Study Questions: A Minibinder for a DUF2188 Domain-Containing Protein

The target is the DUF2188 domain-containing protein from unclassified Methylobacterium.

Target sequence: MATLLAFPATPSGAATTYQAYRFAANGSVRSTVPVDALDDDAAERHATTLLDGHRIELWARGRFIAHVKP

Starting minibinder sequence: SSKKAKKVAKEAVKFMSDAQLQNLAKGGGGAADAKSARKFLESRYEEADSKKAKKVFSKMLKILDKEEGAIFNKYDVIEIIAEADPNFKFN

A model of the two together, with the target as the first chain:
Amino acid sequence: MATLLAFPATPSGAATTYQAYRFAANGSVRSTVPVDALDDDAAERHATTLLDGHRIELWARGRFIAHVKP
Amino acid sequence: SSKKAKKVAKEAVKFMSDAQLQNLAKGGGGAADAKSARKFLESRYEEADSKKAKKVFSKMLKILDKEEGAIFNKYDVIEIIAEADPNFKFN
Repeated sequence: MATLLAFPATPSGAATTYQAYRFAANGSVRSTVPVDALDDDAAERHATTLLDGHRIELWARGRFIAHVKP
Repeated sequence: SSKKAKKVAKEAVKFMSDAQLQNLAKGGGGAADAKSARKFLESRYEEADSKKAKKVFSKMLKILDKEEGAIFNKYDVIEIIAEADPNFKFN
């Protein structure tokens, strides 16, 4: 088993900035919307409110959170 | 991270968007945790619109399961992307 050593930042309880990538039908990014949230579930709920008929991918500093579909 | 795993990962890069690759380069192929890596690969499998892409992501998921959630570190991911797409510009 290969476990990566990863202790980035100690949790502080502060909101984390997520990035919501709004995709076009051709797979390109139409826009990127910053989402501040206290946790992944809150960020995903916020990203769901951003749907405009195109799928969204939600990321936090290289960590994949969710694929939000219309 | 075996040589076979890197070969399959290079194939997978060809079916990913620039935004996906930029994020993977920042966090590694699931550097935060294996659950995030699995969720990403499952989303790629679901969204794949070719038999070849589905097969590649299915292979990646099998590797993730067999290696008990082992994932590529950030430097491995950067190397894999650069080898698969020499023109890719890391941000």

Nothing here comes from the lab: the structures are computed, and each effect is called from how a structure prediction model rates the interface.

1. In the first mutant, N23H falls in binder helix 2, and S43N and E46W fall in helix 3. What do the three swaps do together?
Prediction: the mutant is expected to hurt binding badly, so the working design stays as it is. Binder Asn23 hydrogen-bonds to target Tyr21 and touches Trp59 and Gly62, Ser43 rests against Phe64 and His67, and Glu46 forms a salt bridge with Lys69. With the swaps, the model finds no reliable placement. Tryptophan cannot replace glutamate's charge, which may contribute, but the three effects cannot be separated.

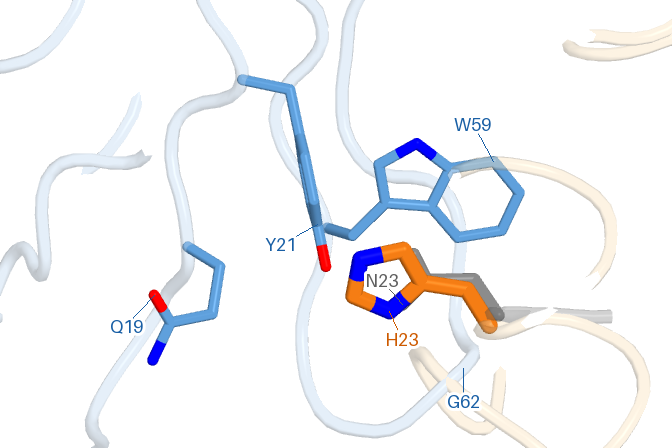
Binder swap N23H, old side chain gray and new one orange, laid onto the earlier design's pose, with target residues Gln19, Tyr21, Trp59 and Gly62 in blue. The close-ups each come from a single predicted structure, whose polar contacts are dashed; some don't hold up in repeat predictions, and the text doesn't count them.

2. The next mutant combines G27E in helix 2, F40L in helix 3 and E68R in a loop. Does the complex gain or lose?
Prediction: the combination is predicted to destabilize the complex strongly, and none of it is kept. Binder Phe40 packs against target Trp59 and Phe64, Gly27 only grazes Arg61 and Gly62, and Glu68 has no lasting target contact. The mutant has no dependable pose. Losing an aromatic ring beside two others is a plausible factor, though the bundle leaves this unproven.

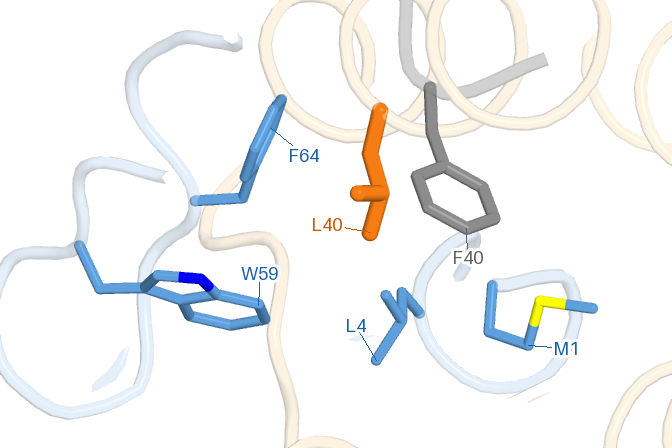
Binder swap F40L, with target residues Met1, Leu4, Trp59 and Phe64.

3. N23R is made alone, in the middle of helix 2. How does arginine compare with asparagine here?
Prediction: the swap is predicted to be strongly deleterious, and Asn23 remains. Asparagine hydrogen-bonds to target Tyr21 and lies against Tyr21, Trp59 and Gly62; with arginine, the model cannot place the binder with confidence. A long, charged side chain probably suits this spot less well than a compact, neutral one.

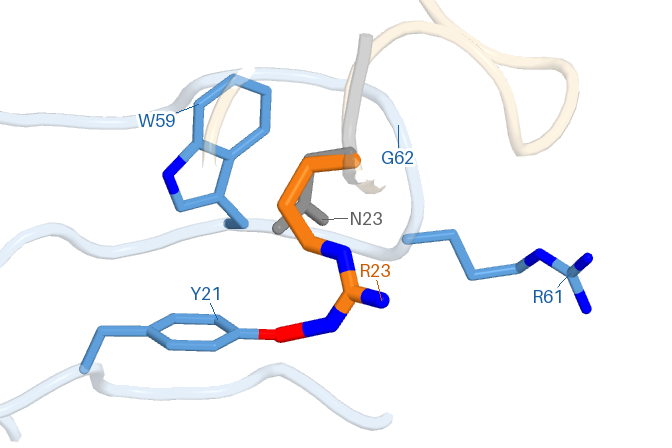
Binder swap N23R, with target residues Tyr21, Trp59, Arg61 and Gly62.

4. E47A trims a helix 3 side chain to a methyl group. What follows?
Prediction: predicted binding is sharply reduced, and the working design keeps Glu47. That residue leans on target His67, a contact alanine is probably too short to maintain. The mutant's pose is unreliable, however, and one lost contact does not account for so large a drop.

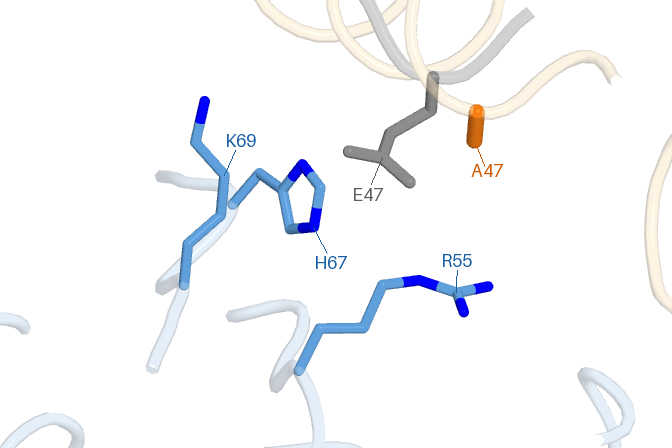
Binder swap E47A, with target residues Arg55, His67 and Lys69.

5. A19G removes the small side chain at position 19 in helix 2. Is so little material missed?
Prediction: yes, the swap is expected to hurt greatly and is not carried forward. Binder Ala19 packs against target Tyr21, while glycine has no side chain to offer, and confidence in the pose disappears. The likely reason is this missing nonpolar surface.

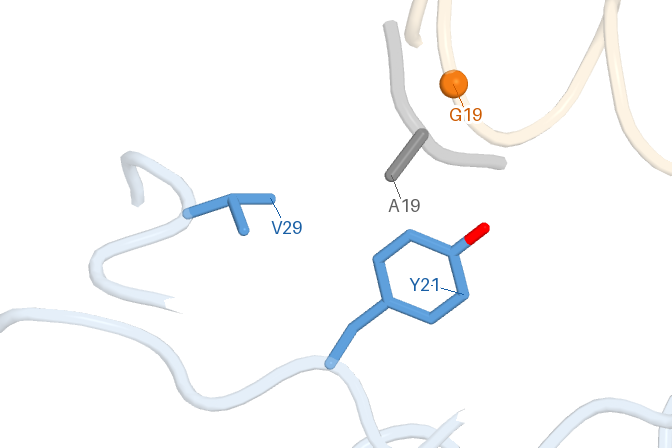
Binder swap A19G, with target residues Tyr21 and Val29.

6. K26Y puts an aromatic ring in place of a lysine in helix 2. Which does the target favor?
Prediction: tyrosine, as the swap is predicted to stabilize the complex, and Tyr26 joins the working design. Lys26 makes only slight contact with target Gly62, whereas Tyr26 packs against both Arg61 and Gly62. A flat ring can lie well against an arginine, and swapping out lysine also removes a like charge near Arg61; either may help. Elsewhere, Glu47 gains contact with Arg55, while Gln20 loses Trp59 and Asn23 loses its packing on Tyr21.

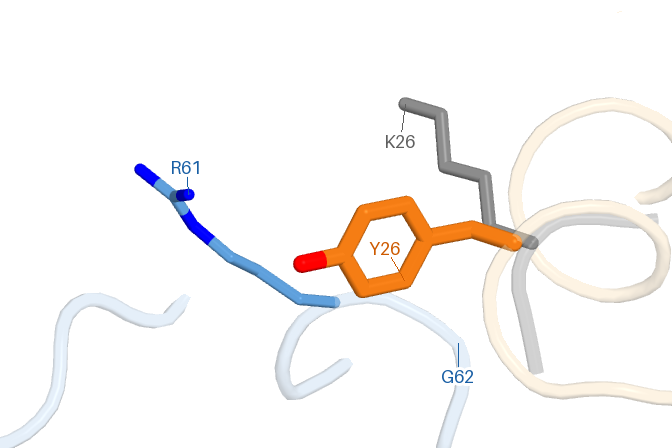
Binder swap K26Y, with target residues Arg61 and Gly62.

7. E47D keeps the negative charge in helix 3 but shortens the side chain. Is charge enough?
Prediction: apparently not, since predicted affinity decreases and Glu47 stays. In the working design, Glu47 forms a salt bridge with target Arg55 and packs on Arg55 and His67. Asp47 retains the salt bridge but loses the packing, probably because it is one carbon shorter.

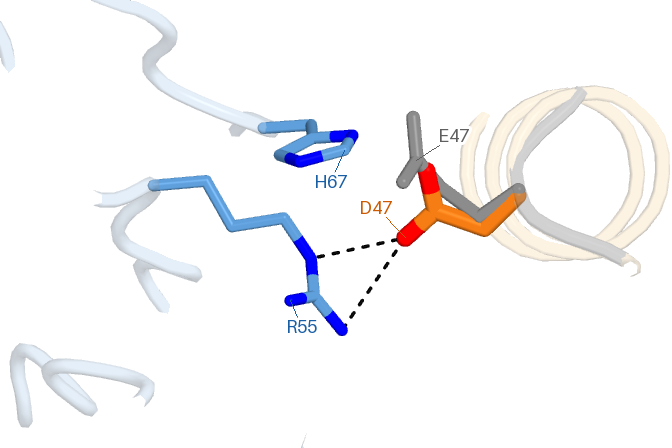
Binder swap E47D, with the old binder laid onto the new pose and target residues Arg55 and His67.

8. This mutant joins Y26K in helix 2 with K59E in helix 4 and V77I in helix 5. What is the net effect?
Prediction: the trio is predicted to be highly deleterious, and Tyr26 is retained. Lys26 slips back to a faint touch on target Gly62, giving up Arg61. Positions 59 and 77 have no steady target contact before or after. Asn23 regains packing on Tyr21, but Ser36 loses a hydrogen bond to the backbone of Phe64. The result agrees with the earlier benefit of tyrosine, without showing how much each swap costs.

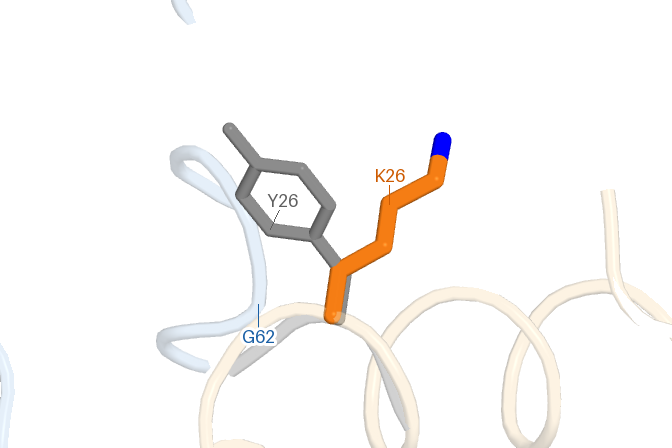
Binder swap Y26K, with the old binder laid onto the new pose and target residue Gly62.

9. F40Q, alone in helix 3, exchanges an aromatic ring for a polar amide. Can glutamine stand in?
Prediction: no, the swap is expected to hurt severely, and Phe40 is kept. The ring packs against target Trp59 and Phe64; with glutamine, the model settles on no trustworthy pose. A polar, nonaromatic side chain is probably a poor partner for those two rings.

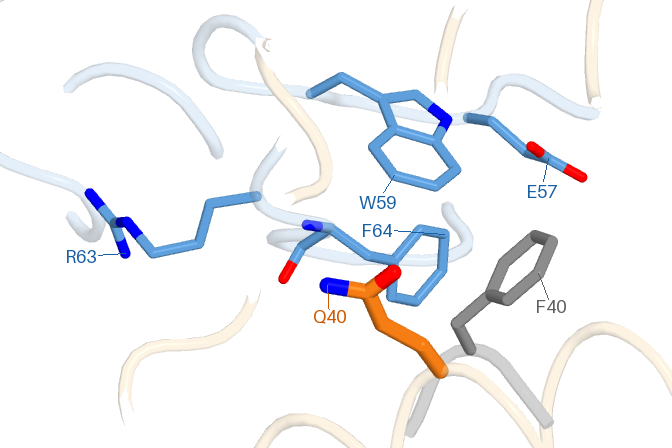
Binder swap F40Q, laid onto the earlier design's pose, with target residues Glu57, Trp59, Arg63 and Phe64.

10. K39L replaces a charged helix 3 side chain with a greasy one. Does it matter?
Prediction: hardly, as predicted binding is essentially unchanged, and the working design keeps Lys39. Lysine packs on target Phe64 and its side chain hydrogen-bonds to the backbone of Ile65. Leucine keeps the first contact and loses the second. Its nonpolar surface against Phe64 may make up for the missing hydrogen bond.

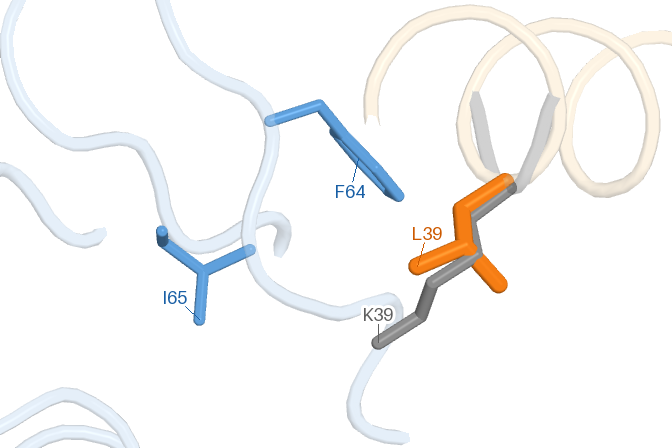
Binder swap K39L, with target residues Phe64 and Ile65.

11. N23L in helix 2, D33F in a loop and F40M in helix 3 arrive together. Do more hydrophobic side chains at 23 and 33 pay off?
Prediction: not in this combination, which is predicted to destabilize the complex heavily and is set aside. Asn23 hydrogen-bonds to target Tyr21 and to the backbone of Gly62, Asp33 packs on Arg63, and Phe40 covers Trp59 and Phe64. No credible pose survives. Leucine cannot make asparagine's side-chain hydrogen bonds, a possible part of the loss, but the shares stay unknown.

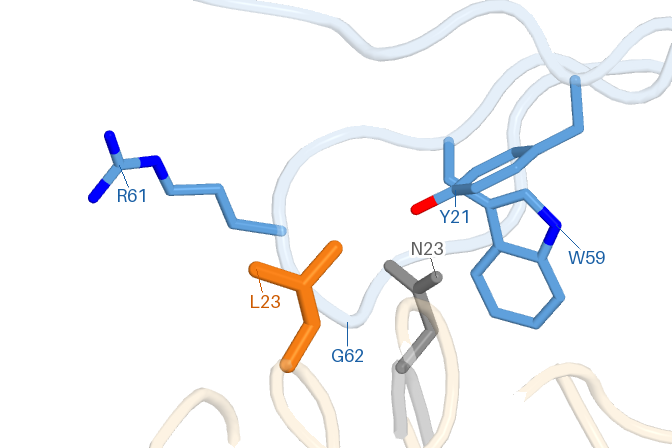
Binder swap N23L, laid onto the earlier design's pose, with target residues Tyr21, Trp59, Arg61 and Gly62.

12. A19F and Y26F in helix 2 are combined with E47S in helix 3. Is the exchange worthwhile?
Prediction: it is, for predicted affinity increases and all three swaps enter the working design. Phe19 reaches target Tyr21, Phe23, Val29 and Glu57, where alanine met only Tyr21. Phe26 keeps Arg61 but not Gly62, and Ser47 merely brushes His67, without the salt bridge to Arg55. Ser43 loses packing on His67, and Arg44 loses its salt bridge with Glu57 and its closeness to Arg55. The larger ring at 19 may drive the gain, but this mutant alone cannot show it.

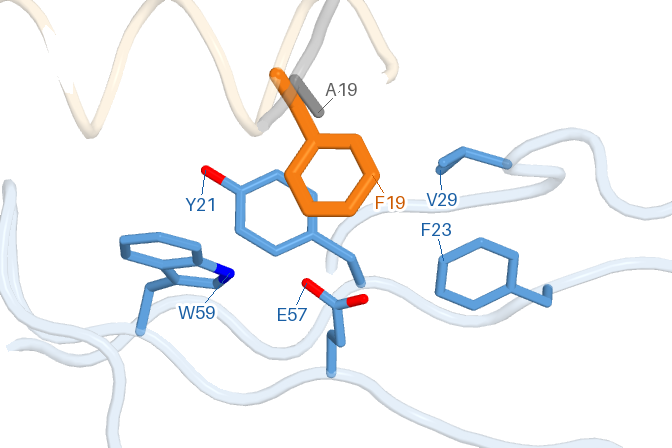
Binder swap A19F, with target residues Tyr21, Phe23, Val29, Glu57 and Trp59.

13. F19L keeps position 19 hydrophobic but removes the ring. Is that sufficient?
Prediction: it is not; the swap is predicted to be very deleterious, and Phe19 stays. Leucine still packs on target Tyr21 and Phe23 but loses Val29 and Glu57, and the binder shifts its pose. The smaller, nonaromatic side chain probably fills this site less completely.

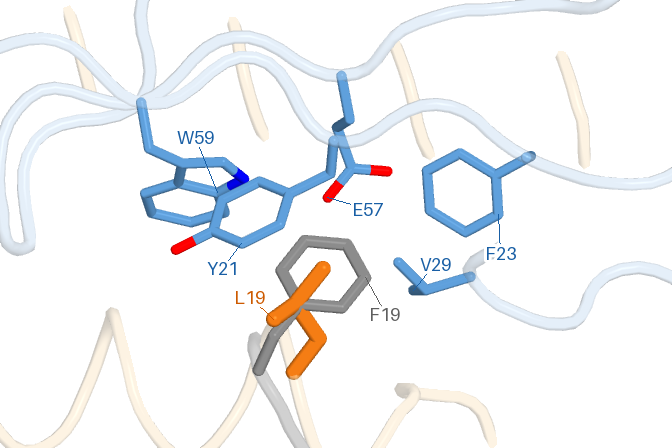
Binder swap F19L, with target residues Tyr21, Phe23, Val29, Glu57 and Trp59.

14. S36E introduces a negative charge in helix 3, close to target Arg63. Does the added charge help?
Prediction: surprisingly, it is expected to hurt by a wide margin, and Ser36 remains. Serine only skims Arg63 and Phe64, while Glu36 packs on Arg63 and forms a salt bridge with it. Yet the pose moves, and Arg44 comes near the like-charged Arg55. The local contacts look better, so they do not explain the loss.

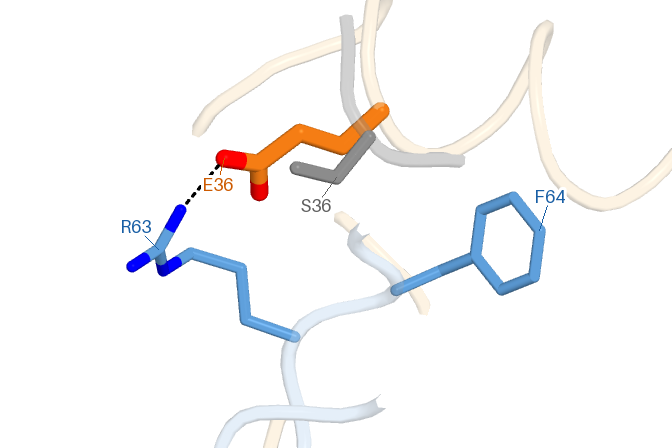
Binder swap S36E, with target residues Arg63 and Phe64.

15. F19A restores the small side chain at position 19, leaving the rest of the working design alone. What is Phe19 worth?
Prediction: a great deal, because predicted binding is greatly reduced without it, and phenylalanine is kept. Ala19 touches only target Tyr21, giving up Phe23, Val29 and Glu57, while Arg44 again approaches Arg55. The lost aromatic surface is the likeliest cause.

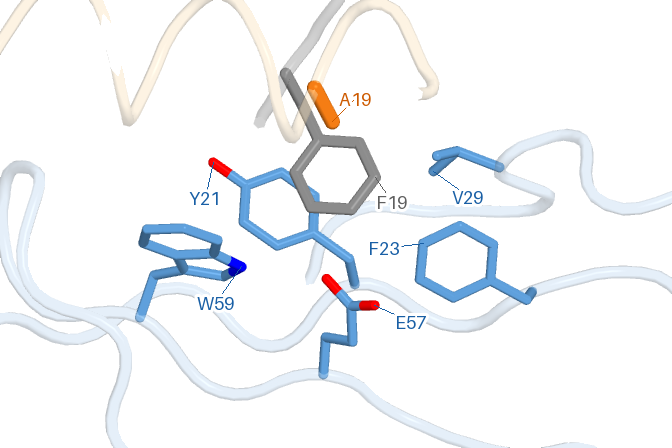
Binder swap F19A, made alone, with target residues Tyr21, Phe23, Val29, Glu57 and Trp59.

16. F19A now comes with S47E in helix 3 and L64A in helix 4. Where does this mutant land?
Prediction: it is predicted to be deleterious, though less drastically than F19A alone, and the working design is unchanged. Ala19 again keeps only target Tyr21. Glu47 regains a salt bridge with Arg55 and packing on His67, Arg44 recovers its salt bridge with Glu57, and Gln20 packs on Glu57, though Ser43 loses a hydrogen bond to His67. Position 64 has no steady target contact. The new charge pairs may soften the loss, but L64A clouds that reading.

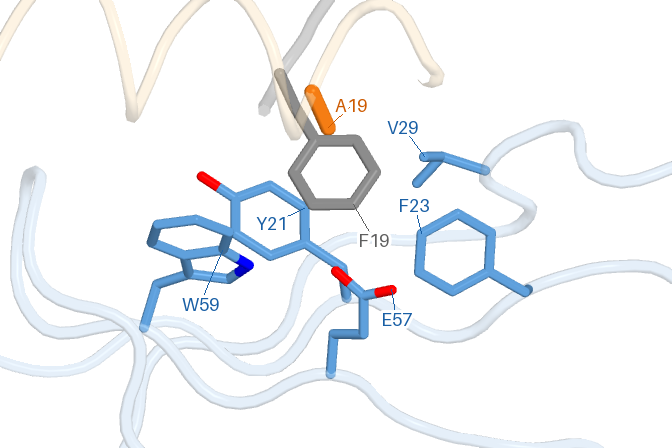
Binder swap F19A, made with S47E and L64A, with target residues Tyr21, Phe23, Val29, Glu57 and Trp59.

17. Here F19A is paired with F40Y and E46L, both in helix 3. How does the trio fare?
Prediction: the complex is predicted to be strongly destabilized, and no swap is adopted. Ala19 retains only target Tyr21, and Leu46 has no steady contact where Glu46 forms a salt bridge with Lys69. Tyr40 still packs on Trp59 and Phe64, so its listed contacts show no fault. The pose shifts, with Gln20 now reaching Phe23. Lost ring surface and lost charge pairing could both contribute.

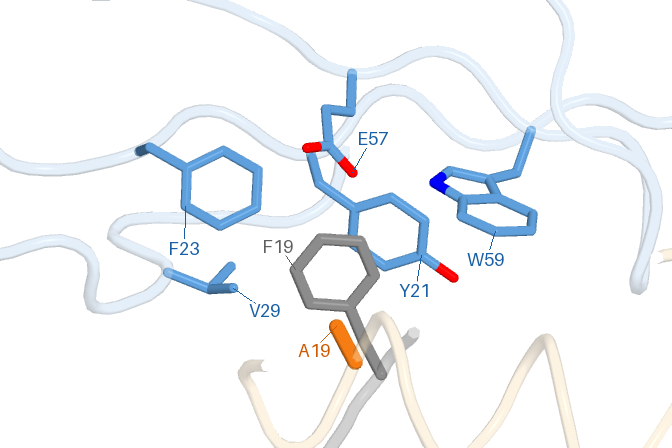
Binder swap F19A, made with F40Y and E46L, with target residues Tyr21, Phe23, Val29, Glu57 and Trp59.

18. S47R places a long, positive side chain in helix 3, near both a target arginine and a target glutamate. Which neighbor matters more?
Prediction: the swap is predicted to be beneficial, and Arg47 enters the working design. Ser47 scarcely meets target His67, whereas Arg47 packs on it and forms a salt bridge with Glu57, despite lying near the like-charged Arg55. Gln20 also gains packing on Glu57, while Ser43 loses its hydrogen bond to His67. The attraction to Glu57 probably outweighs the repulsion.

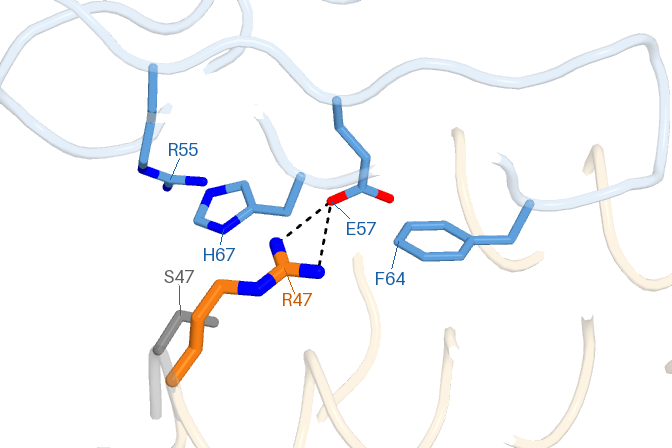
Binder swap S47R, with target residues Arg55, Glu57, Phe64 and His67.

The best design overall is this last working design, which carries A19F, K26F and E47R relative to the start and is predicted to bind far better.

Final minibinder sequence: SSKKAKKVAKEAVKFMSDFQLQNLAFGGGGAADAKSARKFLESRYERADSKKAKKVFSKMLKILDKEEGAIFNKYDVIEIIAEADPNFKFN

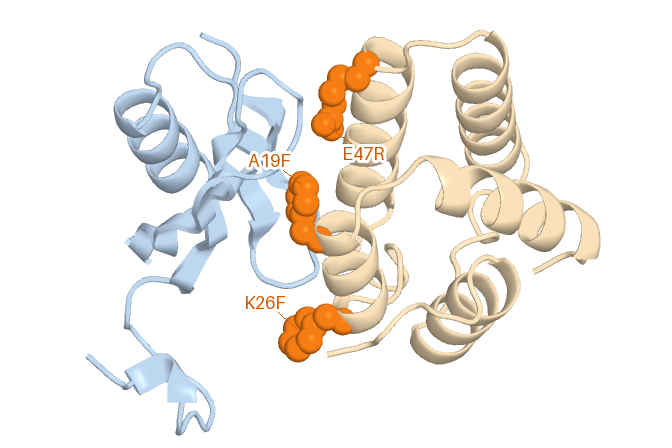
The whole final complex, target pale blue and binder pale orange, with the side chains that differ from the start shown as orange spheres.

What does this target want from a binder? The predictions favor an aromatic core. Position 19 calls for phenylalanine over target Tyr21, Phe23, Val29, Glu57 and Trp59; leucine and alanine fall well short there. Position 40 calls for an aromatic ring against Trp59 and Phe64; glutamine alone fails, while leucine, methionine and tyrosine are tested only in company. Position 26 favors a ring on Arg61: tyrosine beats lysine directly, but phenylalanine's own share is unresolved.

Around that core, the predictions favor compact, polar Asn23, which hydrogen-bonds to Tyr21 and the backbone of Gly62. Arginine is clearly disfavored there; histidine and leucine appear only in losing combinations. At position 47, a long side chain that packs on His67 and pairs with a target charge looks best, with arginine to Glu57 the strongest case; the value of serine there is uncertain. Glu46 is worth keeping for its salt bridge with Lys69, although its replacements are never tested alone. Position 39 tolerates lysine or leucine. Avoid glutamate at position 36, even though it pairs with Arg63: one added salt bridge does not guarantee a better predicted complex.